User: The surface this nanobody covers is mostly beta strand, with an adjoining proline-bearing loop, on a gamma-butyrobetaine hydroxylase-like N-terminal domain-containing protein from a Planctomycetota bacterium.

The target sequence is: MIEPVRMTQPSPELLLLTWKDGMESLHRGCELRRKCPCAGCIDEFTGAPILDPSTVPDDIQIRKIEVVGRYALRFLFSDGHDTGLFTFKFLRELAVKAQGQD

The starting binder is: QVQLQESGGGLVQAGGSLRLSCAASGNISGIDNVGWYRQAPGKEREFVASILRSGRTYYADSVKGRFTISRDNAKNTVYLQMNSLKPEDTAVYYCAVGWGELRPGGKRFDYWGQGTQVTVSS

Structure prediction before any mutation:
């Protein structure tokens, strides 16, 4: 399975991942926060958003990054939110979608 | 342990230039990026510029076109060339280095210098 080999913050609002296959993905903190998969942000039964993404500022910062197991990252955002588990699979899917659509 | 030595701050008139230096020594092999941040009195510390291990650079919008970050790998030194300085650039400038561990329980680390004062008079 494809997994990251390096994580870097070019600025407090950005996360750069380098993947084992050489792909790089640049993630904005605001985009990660708006897509947080925790139960406070996404209804676990319907998949519908609970979080109103317009409440997340464009310049929200990633203050801390923790590696969970061999499969995920957890972030502390500058709004105090830290309950989402961002699997490497999820982060990779976001990266592939962004390159294929935008 | 990483040691950071900042230099190059001072007093300069608006429109002038300064070059800041951040020399790193010690256990520097894991450093992924070097950045400059600044903090004016009563304000939060803000990002200015960074340079990654790859050589890629990033800048805050407020300094683009005026500031240039560069690296001399032989001296393990990162420079911030600041041109067309304005009074609003007055701040303490901090060098910071960062790295991350991609192992279970790993975290991002940042280590900060003591800062150097830049004062731009009108």
């Amino acid at each position: 399975m494809i997994e990251p080999v390096r994580m870097t913050q070019p600025s407090p609002e950005l996360l750069l991942l380098t993947w084992k296959d050489g792909m790089e993905s640049l993630h904005r903190g605001c985009e990660l926060r708006r897509k947080c998969p925790c139960a406070g942000c996404i209804d676990e039964f319907t998949g519908a958003p609970i979080l109103d993404p317009s409440t997340v500022p464009d310049d929200i910062q990633i203050r801390k990054i923790e590696v969970v197991g061999r499969y995920a990252l957890r972030f502390l955002f500058s709004d105090g939110h830290d309950t989402g588990l961002f699997t490497f699979k999820f982060l990779r899917e976001l990266a592939v979608k962004a390159q294929g659509q935008d | 342990q990483v040691q950071l030595q900042e230099s190059g701050g001072g007093l300069v008139q608006a429109g002038g230039s300064l070059r800041l230096s951040c020399a790193a020594s010690g256990n520097i092999s894991g450093i992924d990026n070097v950045g400059w941040y600044r903090q004016a009195p009563g304000k939060e510390r803000e990002f200015v510029a960074s340079i990654l291990r790859s050589g890629r650079t990033y800048y805050a919008d407020s300094v683009k076109g005026r500031f240039t970050i560069s690296r001399d790998n032989a001296k393990n030194t990162v420079y911030l060339q600041m041109n067309s300085l304005k009074p609003e650039d007055t701040a303490v400038y901090y060098c910071a280095v960062g790295w991350g561990e991609l192992r279970p329980g790993g975290k991002r680390f940042d280590y900060w210098g003591q800062g150097t004062q830049v004062t731009v008079s009108s």

How are changes to it judged?

Advisor: All structures and outcomes here are computed predictions about the interface, not measurements. Each design is compared with the parent sequence, meaning the best so far. Numbering runs sequentially along each chain, without an antibody scheme.

User: The binder's Leu52, in CDR2, rests on target Pro10. Would you expect Leu52→Pro to help it engage?

Advisor: No, it should hinder engagement severely. The binder has no reliable predicted placement. Proline probably removes leucine's nonpolar reach, and may also distort the CDR2 backbone.

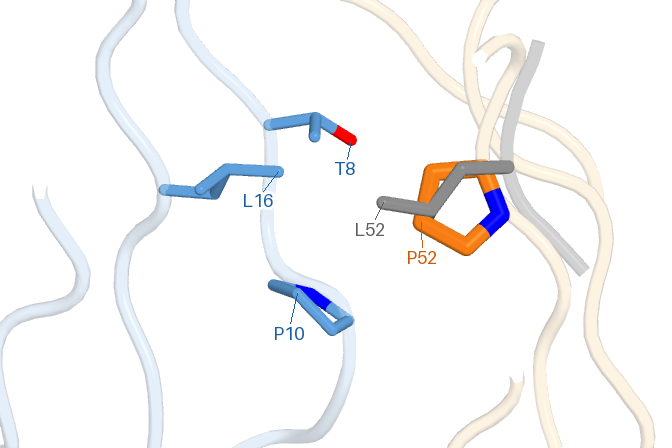
Leu52→Pro, with the old side chain gray, the new one orange, and target Thr8, Pro10 and Leu16 blue. Each close-up shows one of several predicted models, with close polar atoms joined by dashes; the text follows the consensus of the predictions, so the two can differ.

User: Gly100 in CDR3 only grazes target Met7. Should I prioritize Gly100→Phe?

Advisor: There is no particular reason to, as predicted binding is about the same. The ring lies against target Met7 and Ile65, but binder Arg108 loses its contacts with both. One side chain seems simply to take over from another, and the parent sequence stays.

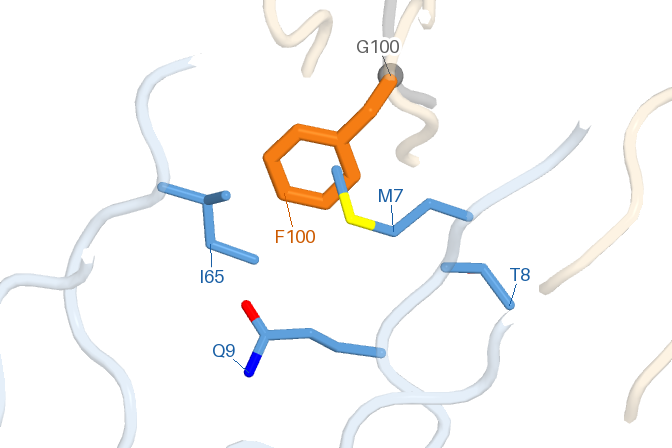
Gly100→Phe beside target Met7, Thr8, Gln9 and Ile65.

User: Tyr58 in CDR2 covers target Pro10 and Leu14, and Gly106 in CDR3 shares a backbone hydrogen bond with target Val67. Does Tyr58→Asp/Gly106→Asp make the binder less effective?

Advisor: Yes, far less effective in the prediction, with no dependable bound structure. Trading a ring for a charge on a nonpolar patch is a plausible cause, though either change could be responsible.

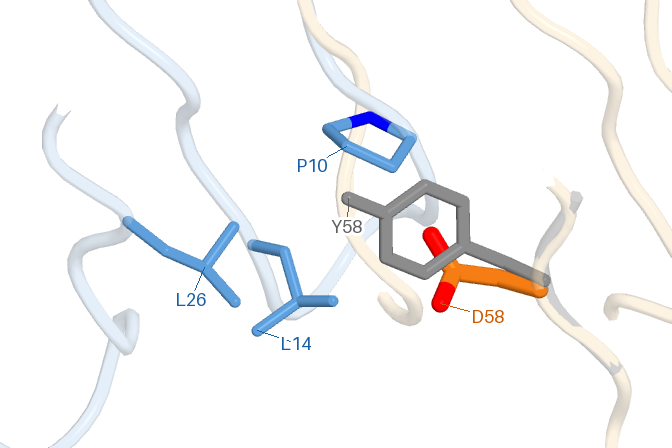
Tyr58→Asp, laid onto the parent's pose, near target Pro10, Leu14 and Leu26.

User: Ser50 in CDR2 hydrogen-bonds to the backbone of target Pro10. Could you check whether Ser50→Leu gives the target a stronger partner?

Advisor: It gives a much weaker predicted partner, whose position on the target is uncertain. Leucine has no hydroxyl for that bond and is probably too bulky so close to the target's loop.

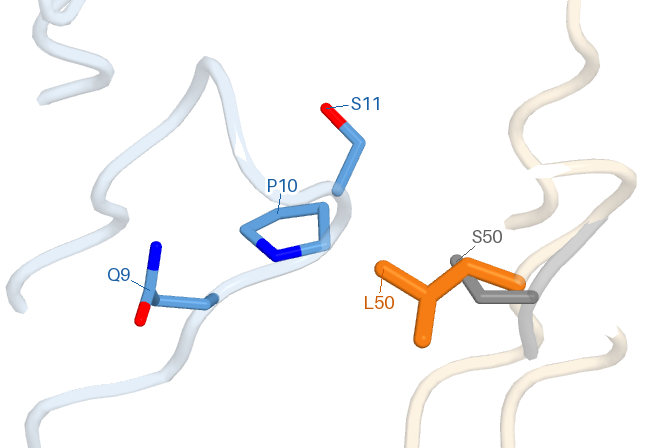
Ser50→Leu, laid onto the parent's pose, near target Gln9, Pro10 and Ser11.

User: Back at binder Leu52, against target Pro10, would you expect Leu52→Asn to help?

Advisor: No, engagement should suffer badly, and no convincing complex emerges. Asparagine is close to leucine in size but polar. Taken with the proline result, this suggests the site needs both leucine's shape and its nonpolar character.

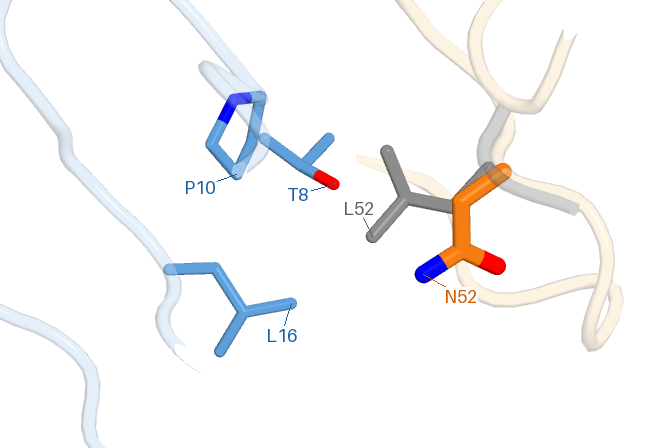
Leu52→Asn, laid onto the parent's pose, near target Thr8, Pro10 and Leu16.

User: Leu102 in CDR3 lies along target Pro4, Val5, Arg6 and Met7. Is Leu102→Asp worth prioritizing?

Advisor: No, deprioritize it, because predicted binding falls sharply. Aspartate forms a salt bridge with target Arg6 but gives up leucine's packing. Binder Pro104 trades target Gly69 for Val67, while binder Gly105 and Gly106 lose their backbone bonds to that valine. A charge pair apparently cannot replace the broad nonpolar contact.

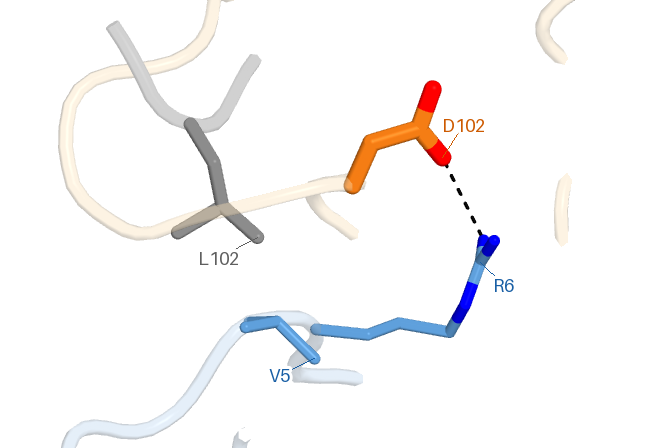
Leu102→Asp near target Val5 and Arg6, with the old binder laid onto the new pose.

User: Gly98 in CDR3 has no consistent contact with the target. Does Gly98→Ser render the binder less effective?

Advisor: No, it is predicted to be more effective, and this becomes the parent sequence. Ser98 gains a backbone hydrogen bond to target Thr8, although binder Pro104 leaves target Gly69 and the backbone bonds to target Val67 disappear. Serine is less flexible than glycine and may steady the base of CDR3.

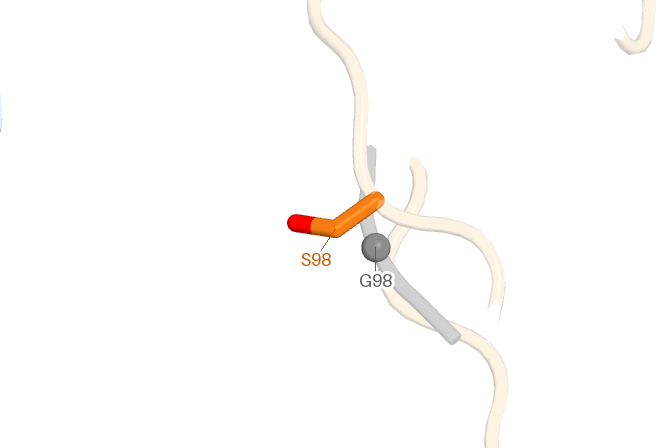
Gly98→Ser, with no target residue close enough to draw.

User: Asn33 in CDR1 now hydrogen-bonds to target Thr8 and the Gln9 backbone. Binder Leu102 spans target Pro4 through Met7, with a backbone bond to Val5. Does Asn33→Tyr/Leu102→Trp make a stronger partner than the parent sequence?

Advisor: No, a far weaker one is predicted, without a trustworthy binding position. Two large rings may crowd the target's strand, but their effects cannot be separated.

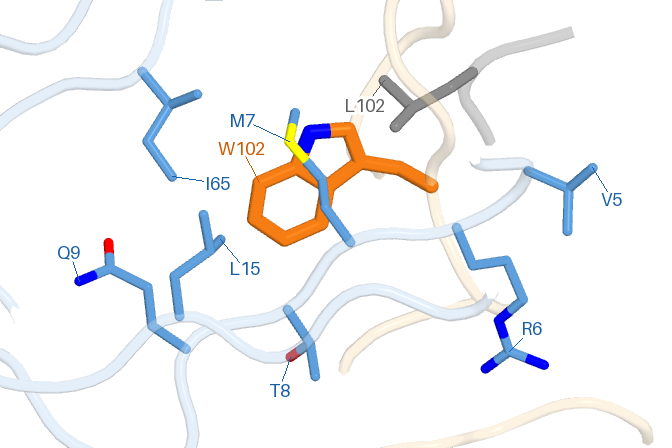
Leu102→Trp, laid onto the parent's pose, near target residues including Val5, Arg6, Met7 and Ile65.

User: Binder Ser50 still bonds to the backbone of target Pro10. Would you expect Ser50→Val to help?

Advisor: No, it should greatly hinder engagement, and the binder again has no clear placement. Valine is smaller than leucine but likewise lacks the hydroxyl, so this position probably needs a small hydrogen-bond donor.

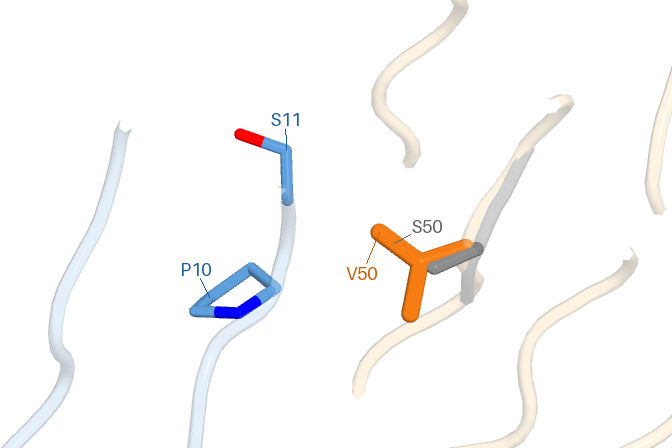
Ser50→Val, laid onto the parent's pose, near target Pro10 and Ser11.

User: Binder Tyr58 sits on target Pro10 and Leu14. Should I prioritize Tyr58→Phe?

Advisor: Not especially. Modelled binding is essentially unchanged, so tyrosine stays. Phenylalanine keeps both contacts and adds target Leu26. Elsewhere, gains such as binder Tyr37 meeting target Pro12 accompany the loss of binder Gly100's backbone bond to target Met7. The ring seems to matter more than its hydroxyl.

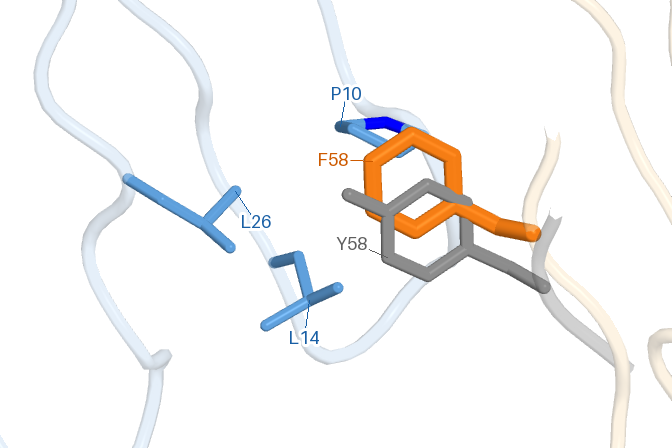
Tyr58→Phe beside target Pro10, Leu14 and Leu26.

User: Binder Leu52 and Tyr58 both touch target Pro10, and the tyrosine also meets target Leu14. Does Leu52→Arg/Tyr58→Asn leave the binder less effective?

Advisor: Yes, the predicted loss is large, and no bound arrangement is credible. Both changes put polar groups on a nonpolar patch, which probably undoes the packing, though neither is isolated here.

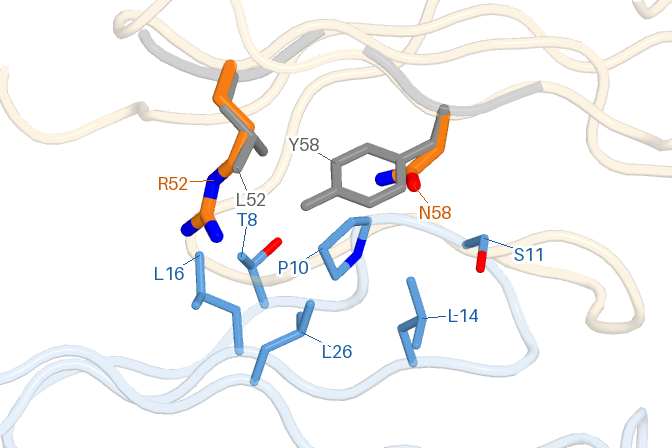
Leu52→Arg/Tyr58→Asn, laid onto the parent's pose, near target residues including Pro10, Leu14, Leu16 and Leu26.

User: Arg108 in CDR3 leans on target Met7. Could you check whether Arg108→Met yields a stronger partner?

Advisor: It yields an equivalent one in the prediction, so arginine stays. Methionine touches target Met7, Thr8, Gln9 and Ile65. The contacts do not explain why this wider packing brings no gain.

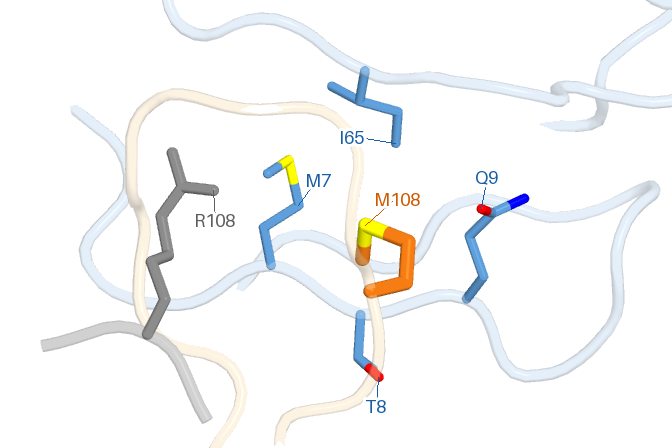
Arg108→Met near target Met7, Thr8, Gln9 and Ile65, with the old binder laid onto the new pose.

User: In CDR1, Asp32 brushes target Arg6 and Leu16, while Asn33 hydrogen-bonds to target Thr8 and Gln9. Would you expect Asp32→Glu/Asn33→Leu to help?

Advisor: Yes, it should help, and both changes join the parent sequence. Glu32 lies against target Arg6 in a salt bridge, and Leu33 covers target Thr8 and Pro10. Binder Leu52 moves from target Pro10 to Leu16, and binder Arg108 gains a hydrogen bond to target Gln9. Glutamate's longer reach, leucine's nonpolar surface, or both could account for the gain.

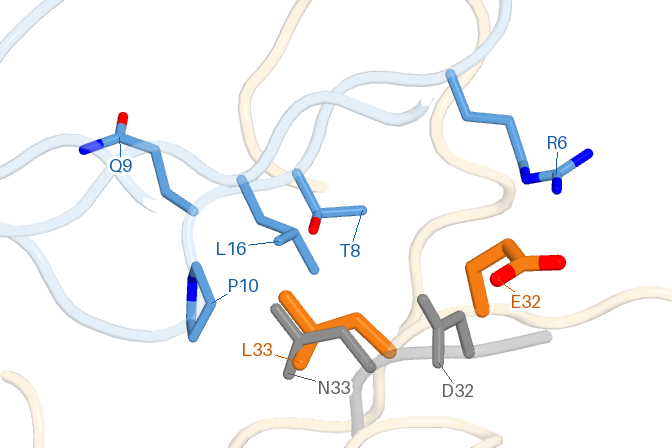
Asp32→Glu/Asn33→Leu beside target Arg6, Thr8, Gln9, Pro10 and Leu16.

User: Ser54 in CDR2 makes no lasting contact, and Gly106 in CDR3 just reaches target Ile65. Should I prioritize Ser54→Asp/Gly106→Trp?

Advisor: Yes, predicted binding rises, and this design becomes the parent sequence. Trp106 spreads over target Met7, Thr8 and Ile65 and hydrogen-bonds to the Met7 backbone. Asp54 sits near the like charge of target Glu24, which nevertheless gains a salt bridge with binder Arg56. Binder Leu102 loses its packing on target Val5 and Arg6. The added aromatic surface is a plausible reason for the improvement, but neither change appears alone.

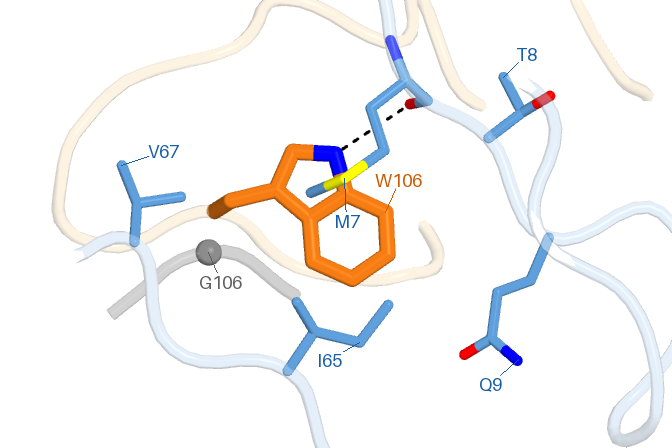
Gly106→Trp beside target Met7, Thr8, Gln9, Ile65 and Val67.

User: Binder Leu33 covers target Thr8 and Pro10, and binder Trp106 covers target Met7, Thr8 and Ile65. Does Leu33→Thr/Trp106→Gln make the binder less effective?

Advisor: Yes, it is predicted to be less effective. Thr33 hydrogen-bonds to target Thr8, and Gln106 makes a backbone bond with target Val67. Binder Leu102 recovers some packing, but binder Phe47 and Leu52 lose target Pro10 and Leu16, respectively. The polar pair seems a poor substitute for the buried nonpolar surface.

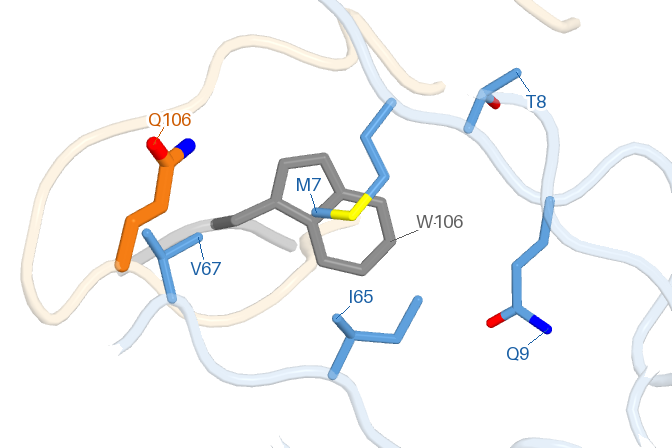
Trp106→Gln beside target Met7, Thr8, Gln9, Ile65 and Val67.

User: Binder Glu32 forms a salt bridge with target Arg6, which Trp99 in CDR3 only skims. Does Glu32→Asp/Trp99→Glu give the target a stronger partner?

Advisor: No, the modelled partner is about equivalent, so the parent sequence stands. Asp32 keeps the salt bridge, and Glu99 makes a backbone hydrogen bond to the same arginine. Binder Leu102 regains target Val5 and Arg6, while binder Trp106 slips off target Thr8. These shifts may cancel, and either acid appears workable at binder position 32.

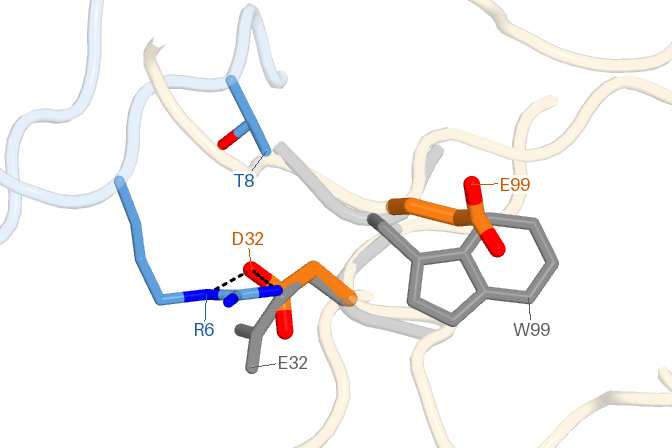
Glu32→Asp/Trp99→Glu beside target Arg6 and Thr8.

User: In CDR3, Gly100 shares a backbone bond with target Met7, and Arg103 lightly touches target Val67. Would you expect Gly100→Ile/Arg103→Phe to help?

Advisor: No, it should hinder engagement. Ile100 keeps the bond and adds packing on target Met7, while Phe103 makes only glancing contacts. The binder shifts, so that its Leu102 leaves target Met7 and its Glu32 loses target Arg6 and approaches the like charge of target Glu24. The new side chains may push the loops out of a better arrangement.

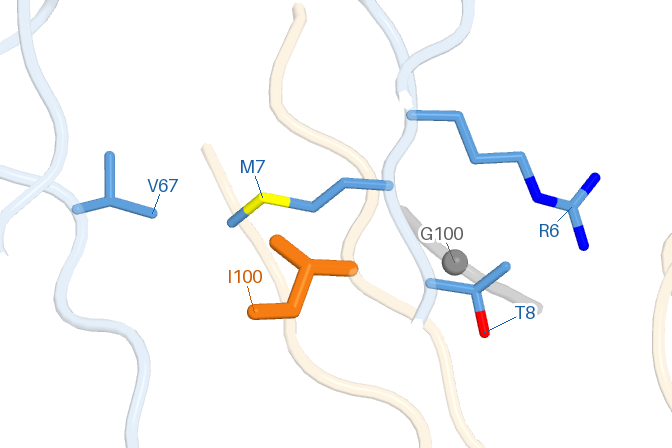
Gly100→Ile beside target Arg6, Met7, Thr8 and Val67.

User: Binder Ser98 now only grazes target Thr8. Binder Arg108 rests on target Gln9, hydrogen-bonding to it and to the backbones of target Ile62 and Arg63. Should I prioritize Ser98→Leu/Arg108→Gln?

Advisor: No, deprioritize it, as predicted binding falls. Leu98 makes a backbone hydrogen bond to target Thr8, but Gln108 holds no stable contact. The binder shifts, gaining contacts at target Val5 and Arg6, while its Leu33 and Trp106 come off target Thr8 and the tryptophan loses its bond to target Met7. Losing arginine's reach or crowding the base of CDR3 could be responsible.

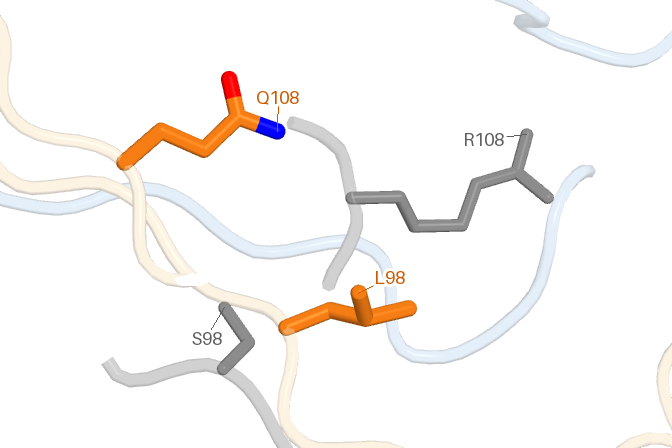
Ser98→Leu/Arg108→Gln, with the old binder laid onto the new pose and no target residue close enough to draw.

User: Which design is best overall?

Advisor: The one carrying Asp32→Glu/Asn33→Leu/Ser54→Asp/Gly98→Ser/Gly106→Trp. It is predicted to bind far better than the starting binder, with a confidently modelled interface.

Its sequence is: QVQLQESGGGLVQAGGSLRLSCAASGNISGIELVGWYRQAPGKEREFVASILRDGRTYYADSVKGRFTISRDNAKNTVYLQMNSLKPEDTAVYYCAVSWGELRPGWKRFDYWGQGTQVTVSS

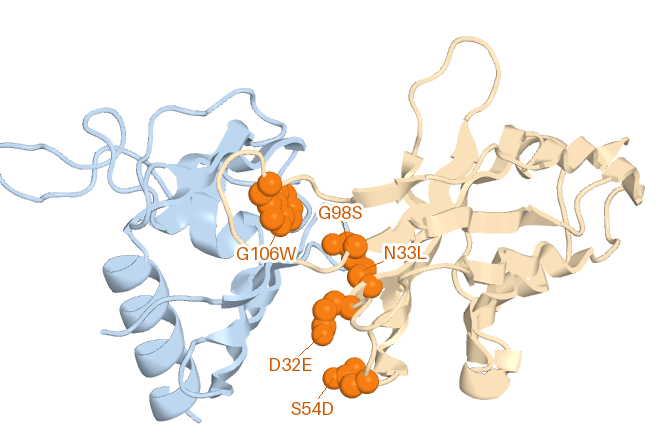
The final complex, with the target pale blue, the binder pale orange, and side chains that differ from the start as orange spheres.

User: What does this target want from a binder?

Advisor: The predictions favor nonpolar cover on two patches. Around target Pro10, Leu14 and Leu16, that comes from binder Leu33, framework Phe47, Leu52, and tyrosine or phenylalanine at 58. Around target Met7 and Ile65, it comes from binder Leu102 and Trp106.

They also favor a few well-placed polar groups: binder Ser50 against the backbone of target Pro10, an acid at binder position 32 facing target Arg6, and Ser98 at the base of CDR3. In the best design, binder Gly100 pairs with the backbone of target Met7, and binder Arg56 and Arg108 meet target Glu24 and Gln9, although methionine at 108 is tolerated in an earlier parent. Support for binder positions 32, 33, 54 and 106 comes only from paired changes.

The predictions disfavor larger nonpolar side chains at binder position 50, proline at 52, and polar or charged replacements on either patch. They also caution against added CDR3 bulk that displaces existing contacts instead of extending them.